# Side-chain preferences of a minibinder for a bacterial decarboxylase

The starting design is an 89-residue minibinder that rests two helices and two loops against the strands and loops of bacterial 5-oxopent-3-ene-1,2,5-tricarboxylate decarboxylase. All structures and binding effects described here are computed, and none has been measured.

Target sequence: MRTCRFRHRGQERHGAVEGAEVRPLTAAPWAGGLPEGRGIPLAEVTLLAPVEPSKIVCVGRNYRAHARELGNEVPAQPLLFLKPPSAVIGPQEAIRCPEQSSEVHHEAELGVVLARPLSRATAAEARGAVFGYTCLNDVTARDIQREEKQFTRAKGFDTFCPVGPFVETALDPLDLPVVCRVNGAERQRGSTRDMTFDPFALLAFISQVMTLLPGDLVATGTPEGVGPIRRGDWVEVDIAGIGVLRNPVV

Starting design: MSEKELKKLVQVLMSAAAMPESRVDGTFEVGRYRAKEEVKKMKEEGASEEELEEIYEKLVEKYVKEVAEEFHKKGKKYNEEIASGELNQ

A model of the two together, with the target as the first chain:
């Protein structure tokens, strides 16, 4: 099943996507949302970020080649940080380059969306709590990241978490290509098979620290090839089976 | 044209492509950035402060229009690709 959030005629709703149409849902699909009314042509809607998470839990250095390109080692346990929900934007919303940074980078990532509360779980239990998967861009002020031990500022600016365009529930996350393009030119290409900690191991680990809630988002790390984006650029995160998340930079 | 007229033009172009309203401010941000870069180059080539001040508003209008058209075209194309399923492979 492929889901979204969308705006149509001034209303924002969750939807189930079927072909070139979206059927509105009565609530979020993980909250018992049911189809209501007729399909609306996708061409008539504005797609939004497909989730409204209470938290976004992110993992650093989960791809060896990416850790190496930044002069770091892969940690023995997942390196966790947070992005605030206020950073979330959807397809075609602008990533804003903040005045505080001169070096904003893309980071293409597989995002995991929770269906149910998850706390103190095994990896097997974590698999059962997944709603689906989406594209995510873990936008980073790289200069600030180098200067500060805490990633809150480097990762937490408004617009620094593009998500979408859809959440796909019928997808195996263990061997997916993860691609970033800037202005149509490929900048990152990796595979989720190369993660040090797979998505279910990550969820299990995070659940020992904090409760993950329905609609919460986990960013599973980025492959090698991170680099700058500048005002006027277009950046895409492309994961086969989900779609292409595309955002301008301003 | 006036700043008010230019903003309305940008709003119409973003709406016609089903673009998020936040793209209106973003269009102006990129347009002003490009205008400032051109003014900086002209200053290095010897233009006076009065010349730069007068041309800046014309450059802003020029670049905001160009950016608005670019965002409209790319946004419309993305929506068509999403609707057709071309990006789901």
């Amino acid at each position: 099943m492929r889901t979204c959030r969308f705006r149509h005629r001034g209303q924002e709703r969750h939807g189930a996507v079927e072909g070139a149409e979206v059927r509105p849902l009565t609530a979020a699909p993980w909250a018992g949302g049911l189809p209501e009314g007729r399909g609306i042509p996708l061409a008539e809607v504005t797609l939004l970020a497909p989730v409204e998470p209470s938290k976004i839990v992110c993992v650093g250095r989960n791809y060896r080649a990416h850790a190496r390109e930044l002069g770091n080692e892969v940690p023995a346990q997942p390196l966790l940080f947070l992005k605030p929900p206020s950073a979330v934007i959807g397809p075609q919303e602008a990533i804003r380059c903040p005045e505080q940074s001169s070096e904003v980078h893309h980071e293409a990532e597989l995002g995991v969306v929770l269906a149910r509360p998850l706390s103190r779980a095994t990896a097997a239990e974590a698999r059962g709590a997944v709603f689906g998967y989406t594209c995510l861009n873990d936008v980073t002020a790289r200069d600030i990241q180098r200067e500060e031990k805490q990633f809150t500022r480097a990762k937490g600016f408004d617009t620094f978490c593009p998500v979408g365009p859809f959440v796909e529930t019928a997808l195996d996350p263990l061997d997916l290509p993860v691609v970033c393009r800037v202005n149509g030119a490929e900048r990152q290409r990796g595979s989720t098979r190369d993660m040090t900690f797979d998505p279910f191991a990550l969820l299990a680990f995070i659940s020992q620290v904090m409760t993950l809630l329905p609609g919460d988002l986990v960013a599973t790390g980025t492959p090698e090839g991170v680099g700058p984006i500048r005002r006027g650029d277009w950046v895409e995160v492309d994961i086969a089976g989900i779609g292409v998340l595309r955002n301008p930079v301003v | 044209m006036s700043e008010k007229e230019l903003k309305k033009l940008v709003q119409v172009l973003m709406s016609a492509a089903a673009m998020p309203e936040s793209r209106v401010d973003g269009t102006f941000e990129v347009g002003r950035y490009r205008a400032k870069e051109e003014v900086k180059k002209m200053k290095e080539e010897g233009a006076s402060e009065e010349e730069l001040e007068e041309i800046y508003e014309k450059l802003v209008e020029k670049y905001v229009k160009e950016v608005a058209e670019e965002f409209h075209k790319k946004g419309k194309k993305y929506n068509e690709e999403i609707a057709s399923g071309e990006l789901n492979q």

On the binder's second helix, Arg23 lies against target Glu93, Trp234 and Pro248, while Val30 meets target Val250. The third helix sets Phe71 on target Trp234, Pro248 and Val250, Tyr78 on target Pro91, Gln92 and Arg246, and Ile82 on target Pro165 and Phe166. The binder's loop around Pro20 and its C-terminal tail extend the interface.

(1) After R23M, the binder is predicted to show a large gain in affinity over the starting design. Arginine hydrogen-bonds to the backbone of target Gln92. Methionine gives up that bond and the contacts with target Glu93 and Trp234, keeping Pro248 and adding Ala94. Binder Met19 now reaches target Trp234, and binder Val30 reaches target Arg231 and Gly232. A long, charged side chain may be poorly suited to this partly nonpolar site. R23M is carried forward.

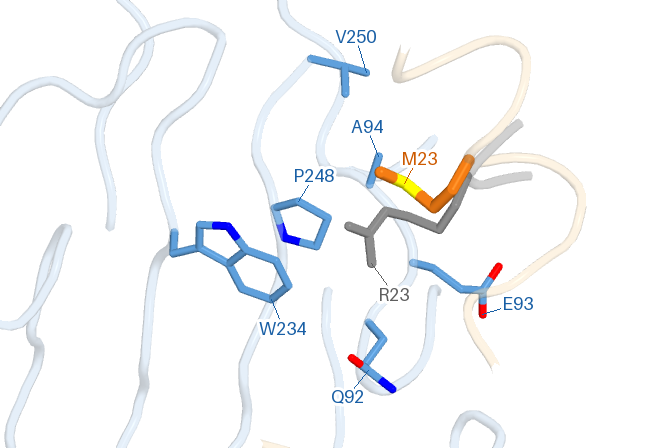
R23M, with the old side chain in gray, the new in orange, and target Gln92, Glu93, Ala94, Trp234 and Pro248 in blue. Only one of the repeated predictions is pictured each time, with dashes for its possible hydrogen bonds; the description keeps to bonds found in a majority of the models.

(2) Mutant M23F has diminished predicted binding compared with the best design so far. Phenylalanine keeps target Ala94 and Pro248 and adds Gln92 and Glu93, but binder Pro20 loses target Gln92. The rigid ring may crowd the site despite touching more of it. Met23 stays.

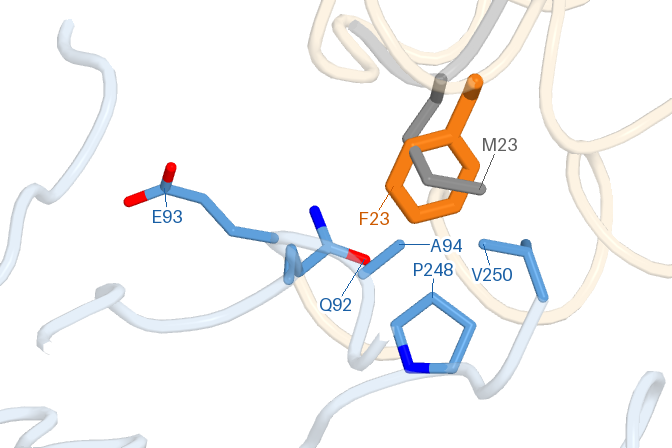
M23F beside target Gln92, Glu93, Ala94 and Pro248.

(3) Swap in I82F and the binder ends up weaker in the prediction. In the best design so far, this third-helix isoleucine fits against target Leu47, Pro165 and Phe166. Phenylalanine loses the proline, and binder Asn88 leaves target Arg2. This hydrophobic patch seems to prefer a smaller aliphatic group, and Ile82 is retained.

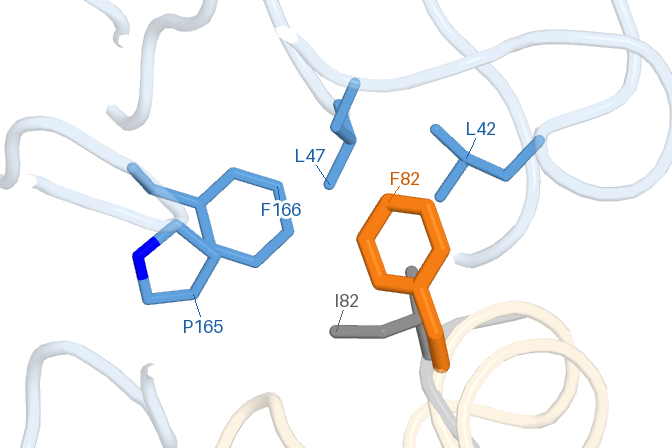
I82F beside target Leu47, Pro165 and Phe166.

(4) Relative to the best design so far, I82L makes the modelled interaction neither stronger nor weaker. Leucine loses target Leu47 but holds Pro165 and Phe166, consistent with either aliphatic shape serving here. The mutation is not adopted.

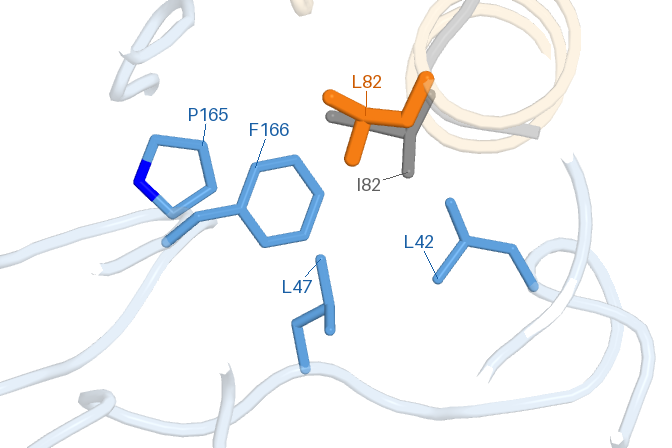
I82L beside target Leu47, Pro165 and Phe166.

(5) With N88S, the predicted association seems to hold. The tail asparagine leans on target Arg2, whereas serine hydrogen-bonds to it through both backbone and side chain. Such bonds may only replace those made with water. Asn88 stays.

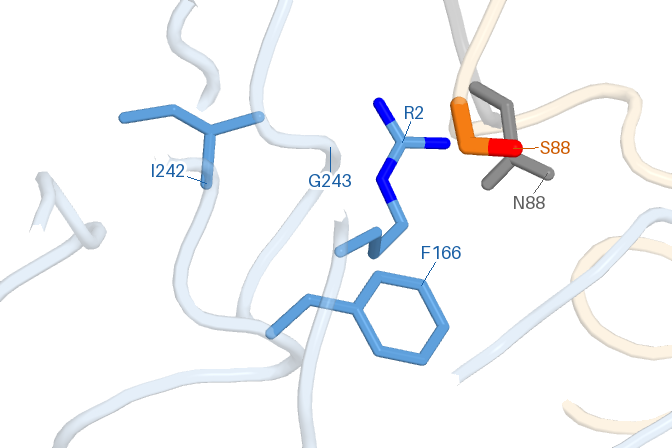
N88S near target Arg2 and Phe166.

(6) The computed affinity of the Q89L variant comes out even with the best design so far. The terminal glutamine only grazes target Ala240 and Gly241, and leucine finds no lasting partner. Binder Asn88 also loses target Arg2 without evident cost. Gln89 is kept.

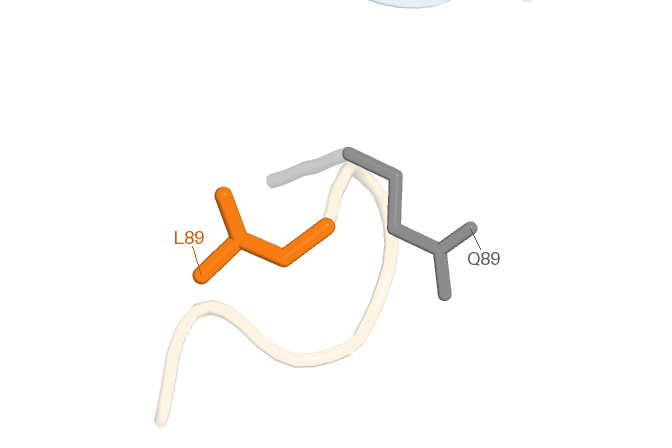
Q89L, with no target residue close enough to draw.

(7) After P20V, the binder is expected to lose affinity. The loop proline lies against target Gln92 and Glu93, while valine makes no consistent contact. Losing this foothold with nothing in its place probably explains the decline. Pro20 remains.

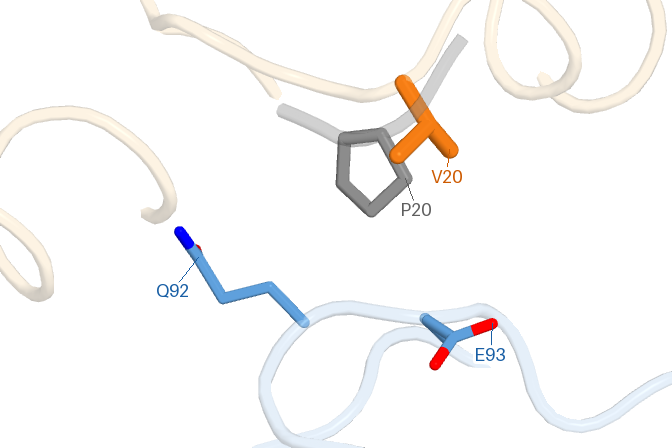
P20V near target Gln92 and Glu93.

(8) Mutant L87Y preserves predicted binding. Like leucine, tyrosine at this tail position touches target Val244, and it adds contact with target Gly243 and a backbone hydrogen bond to target Arg2. The contacts do not explain why these additions bring no benefit. Leu87 stays.

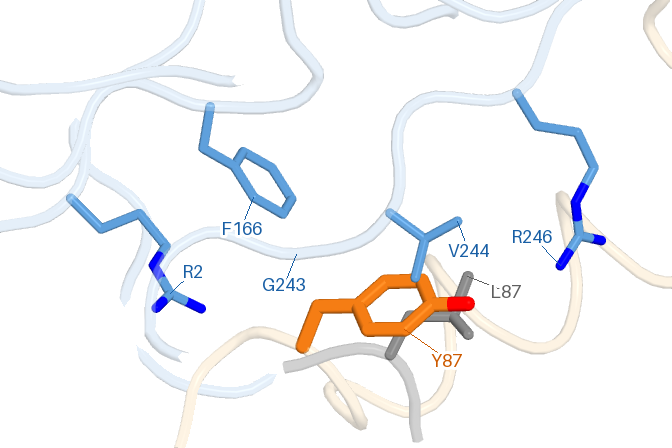
L87Y beside target Arg2, Gly243 and Val244.

(9) Swap in G75A and the modelled binder ends up binding just like the best design so far. Both residues merely brush target Gln92 and Trp234 from the third helix, so the added methyl group apparently finds little to grip. Binder Pro20 loses target Gln92, and the mutation is set aside.

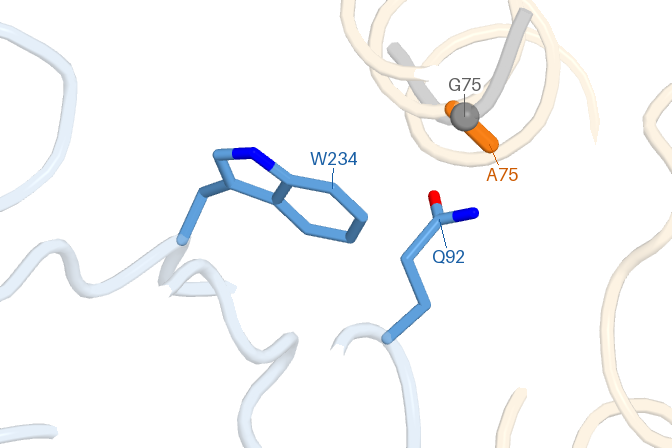
G75A near target Gln92 and Trp234.

(10) Relative to the best design so far, V30L makes the predicted interaction much stronger. Leucine meets the same target residues as valine, namely Arg231, Gly232 and Val250, but its longer reach from the second helix may give a closer fit. Changes elsewhere could also contribute: binder Glu21 forms a salt bridge with target Arg7, and binder Ala18 and Pro20 regain target Thr46. Meanwhile, binder Met19 and Ala83 lose target Trp234 and Ala43, respectively. V30L is carried forward alongside R23M.

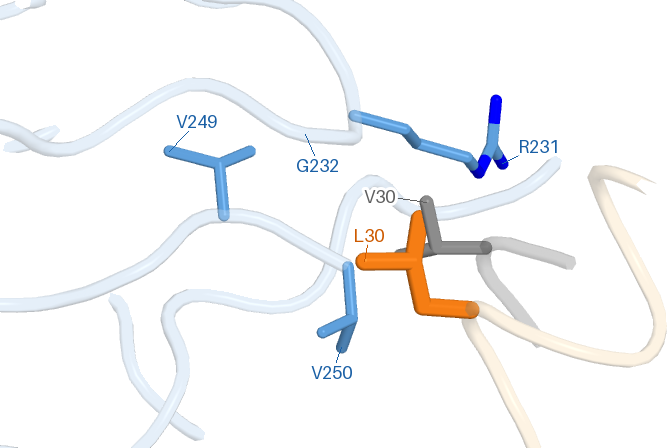
V30L beside target Arg231, Gly232 and Val250.

(11) With E81Y, the computed association seems to hold at the level of R23M+V30L. This third-helix position trades a salt bridge with target Arg246 for packing against target Val244 and a hydrogen bond to its backbone. Binder Leu87 loses its own hold on that valine, while binder Ile82 and Ala83 gain contacts, so the changes plausibly cancel. Glu81 stays.

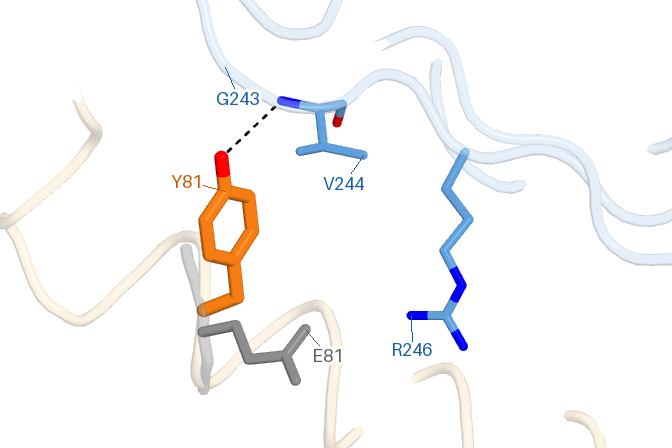
E81Y beside target Val244 and Arg246.

(12) The predicted affinity of the M23S variant, set against the best design so far, comes out even. Methionine here touches target Gln92, Glu93, Ala94 and Pro248, whereas serine has no stable contact. This suggests that R23M helps more by removing arginine than by adding methionine's packing. Met23 is retained.

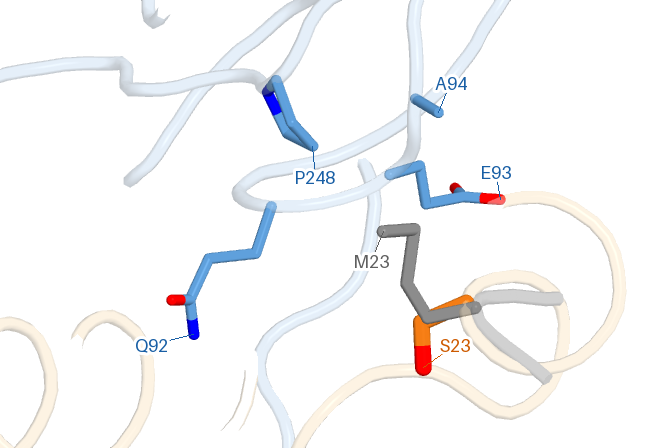
M23S near target Gln92, Glu93, Ala94 and Pro248.

(13) After A18K, the binder is predicted to show parity with the best design so far. The loop keeps its backbone hydrogen bond to target Thr46, which needs no particular side chain. Lysine adds contacts with target Glu44 and Val45, while binder Asn79 loses its hydrogen bond to target Gln92, perhaps offsetting them. Ala18 stays.

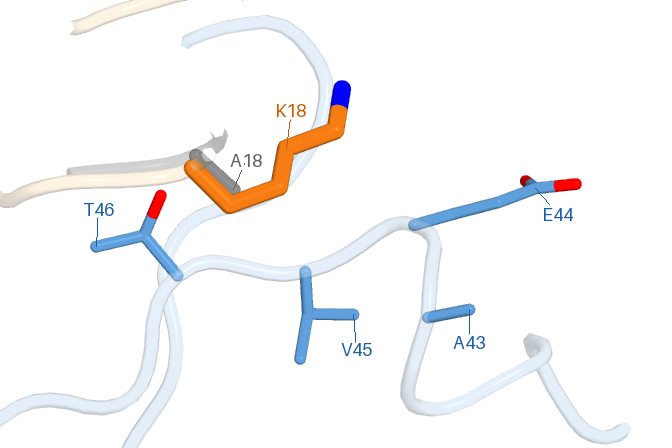
A18K beside target Glu44, Val45 and Thr46.

(14) Mutant E29A leaves modelled binding preserved. Alanine touches target Val250 from the second helix just as glutamate does, which implies that the carboxylate contributes little. The mutation is not carried forward.

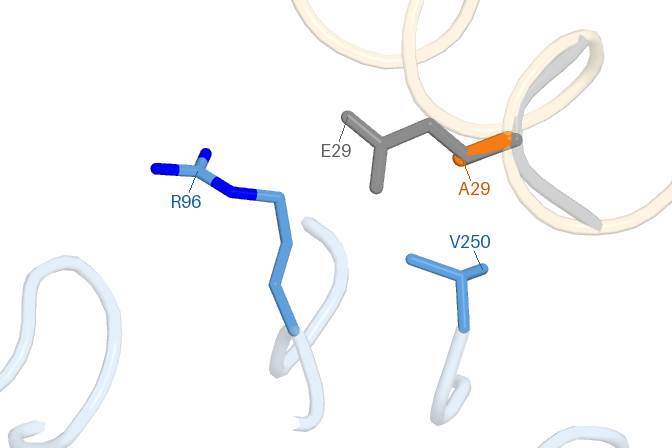
E29A near target Arg96 and Val250.

(15) Swap in N88S, now on the R23M+V30L background, and predicted binding ends up unchanged. Serine again replaces packing against target Arg2 with a hydrogen bond, and either small polar residue seems adequate in the tail. Asn88 remains.

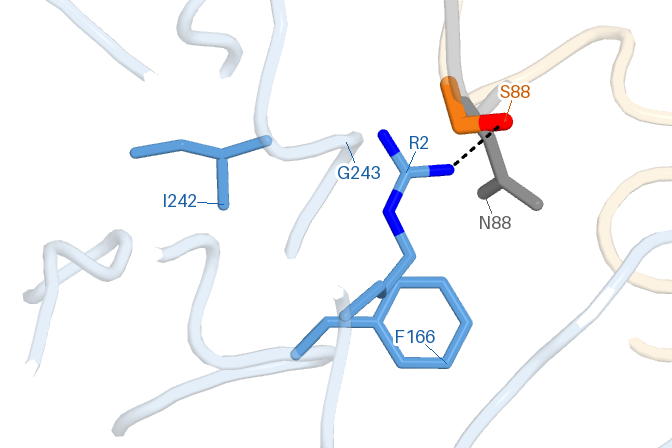
N88S near target Arg2, Phe166 and Gly243.

(16) Relative to the best design so far, P20Q makes the computed interaction neither stronger nor weaker. Proline touches target Thr46, Gln92 and Glu93, while glutamine touches target Leu48 and Glu93 and hydrogen-bonds to the latter. Unlike valine, it stays engaged, which may compensate for the lost salt bridge between binder Glu21 and target Arg7. Pro20 is kept.

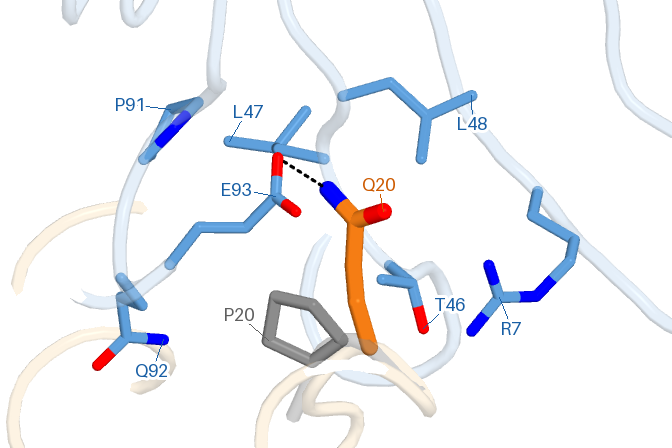
P20Q beside target Thr46, Leu48, Gln92 and Glu93.

(17) With Y78D, the predicted association seems to deteriorate. Tyrosine spans target Pro91, Gln92 and Arg246 from the third helix and hydrogen-bonds to the backbone of target Val244. Aspartate keeps only the arginine, forming a salt bridge that apparently cannot replace the ring and hydroxyl. Binder Lys74 also brings a like charge near that arginine, and binder Glu70, Ile82 and Leu87 lose contacts. Tyr78 stays.

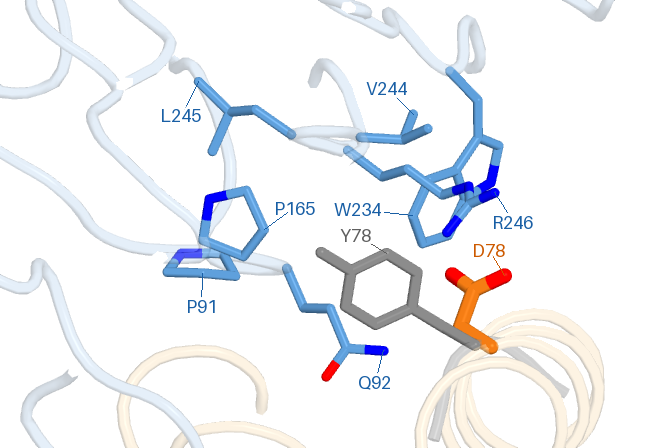
Y78D beside target Pro91, Gln92, Val244 and Arg246.

The best design overall is R23M+V30L, which has a confidently modelled interface and is predicted to bind far better than the starting design.

Final design: MSEKELKKLVQVLMSAAAMPESMVDGTFELGRYRAKEEVKKMKEEGASEEELEEIYEKLVEKYVKEVAEEFHKKGKKYNEEIASGELNQ

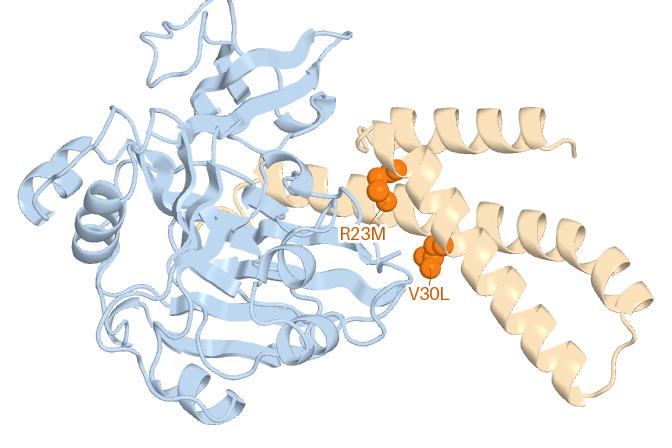
The final complex, with the target in pale blue, the binder in pale orange, and the R23M and V30L side chains as orange spheres.

For this target, the predictions favor well-fitted, largely nonpolar contacts from the two helices. Binder position 30 does better with leucine than valine against target Arg231, Gly232 and Val250. Position 23 suits an uncharged side chain that is flexible or small, such as methionine or serine. On the third helix, the predictions favor tyrosine at 78 and isoleucine or leucine at 82; binder Phe71 also lies in the interface, although its contribution is untested. Loop position 20 appears to need a residue that stays in touch with target Glu93, as proline and glutamine do.

The same predictions argue against arginine or phenylalanine at binder position 23, phenylalanine at 82, aspartate at 78 and valine at 20. Binder positions 18, 29, 75, 81 and 87 to 89 tolerate the substitutions tried, but added contacts there bring no predicted gain.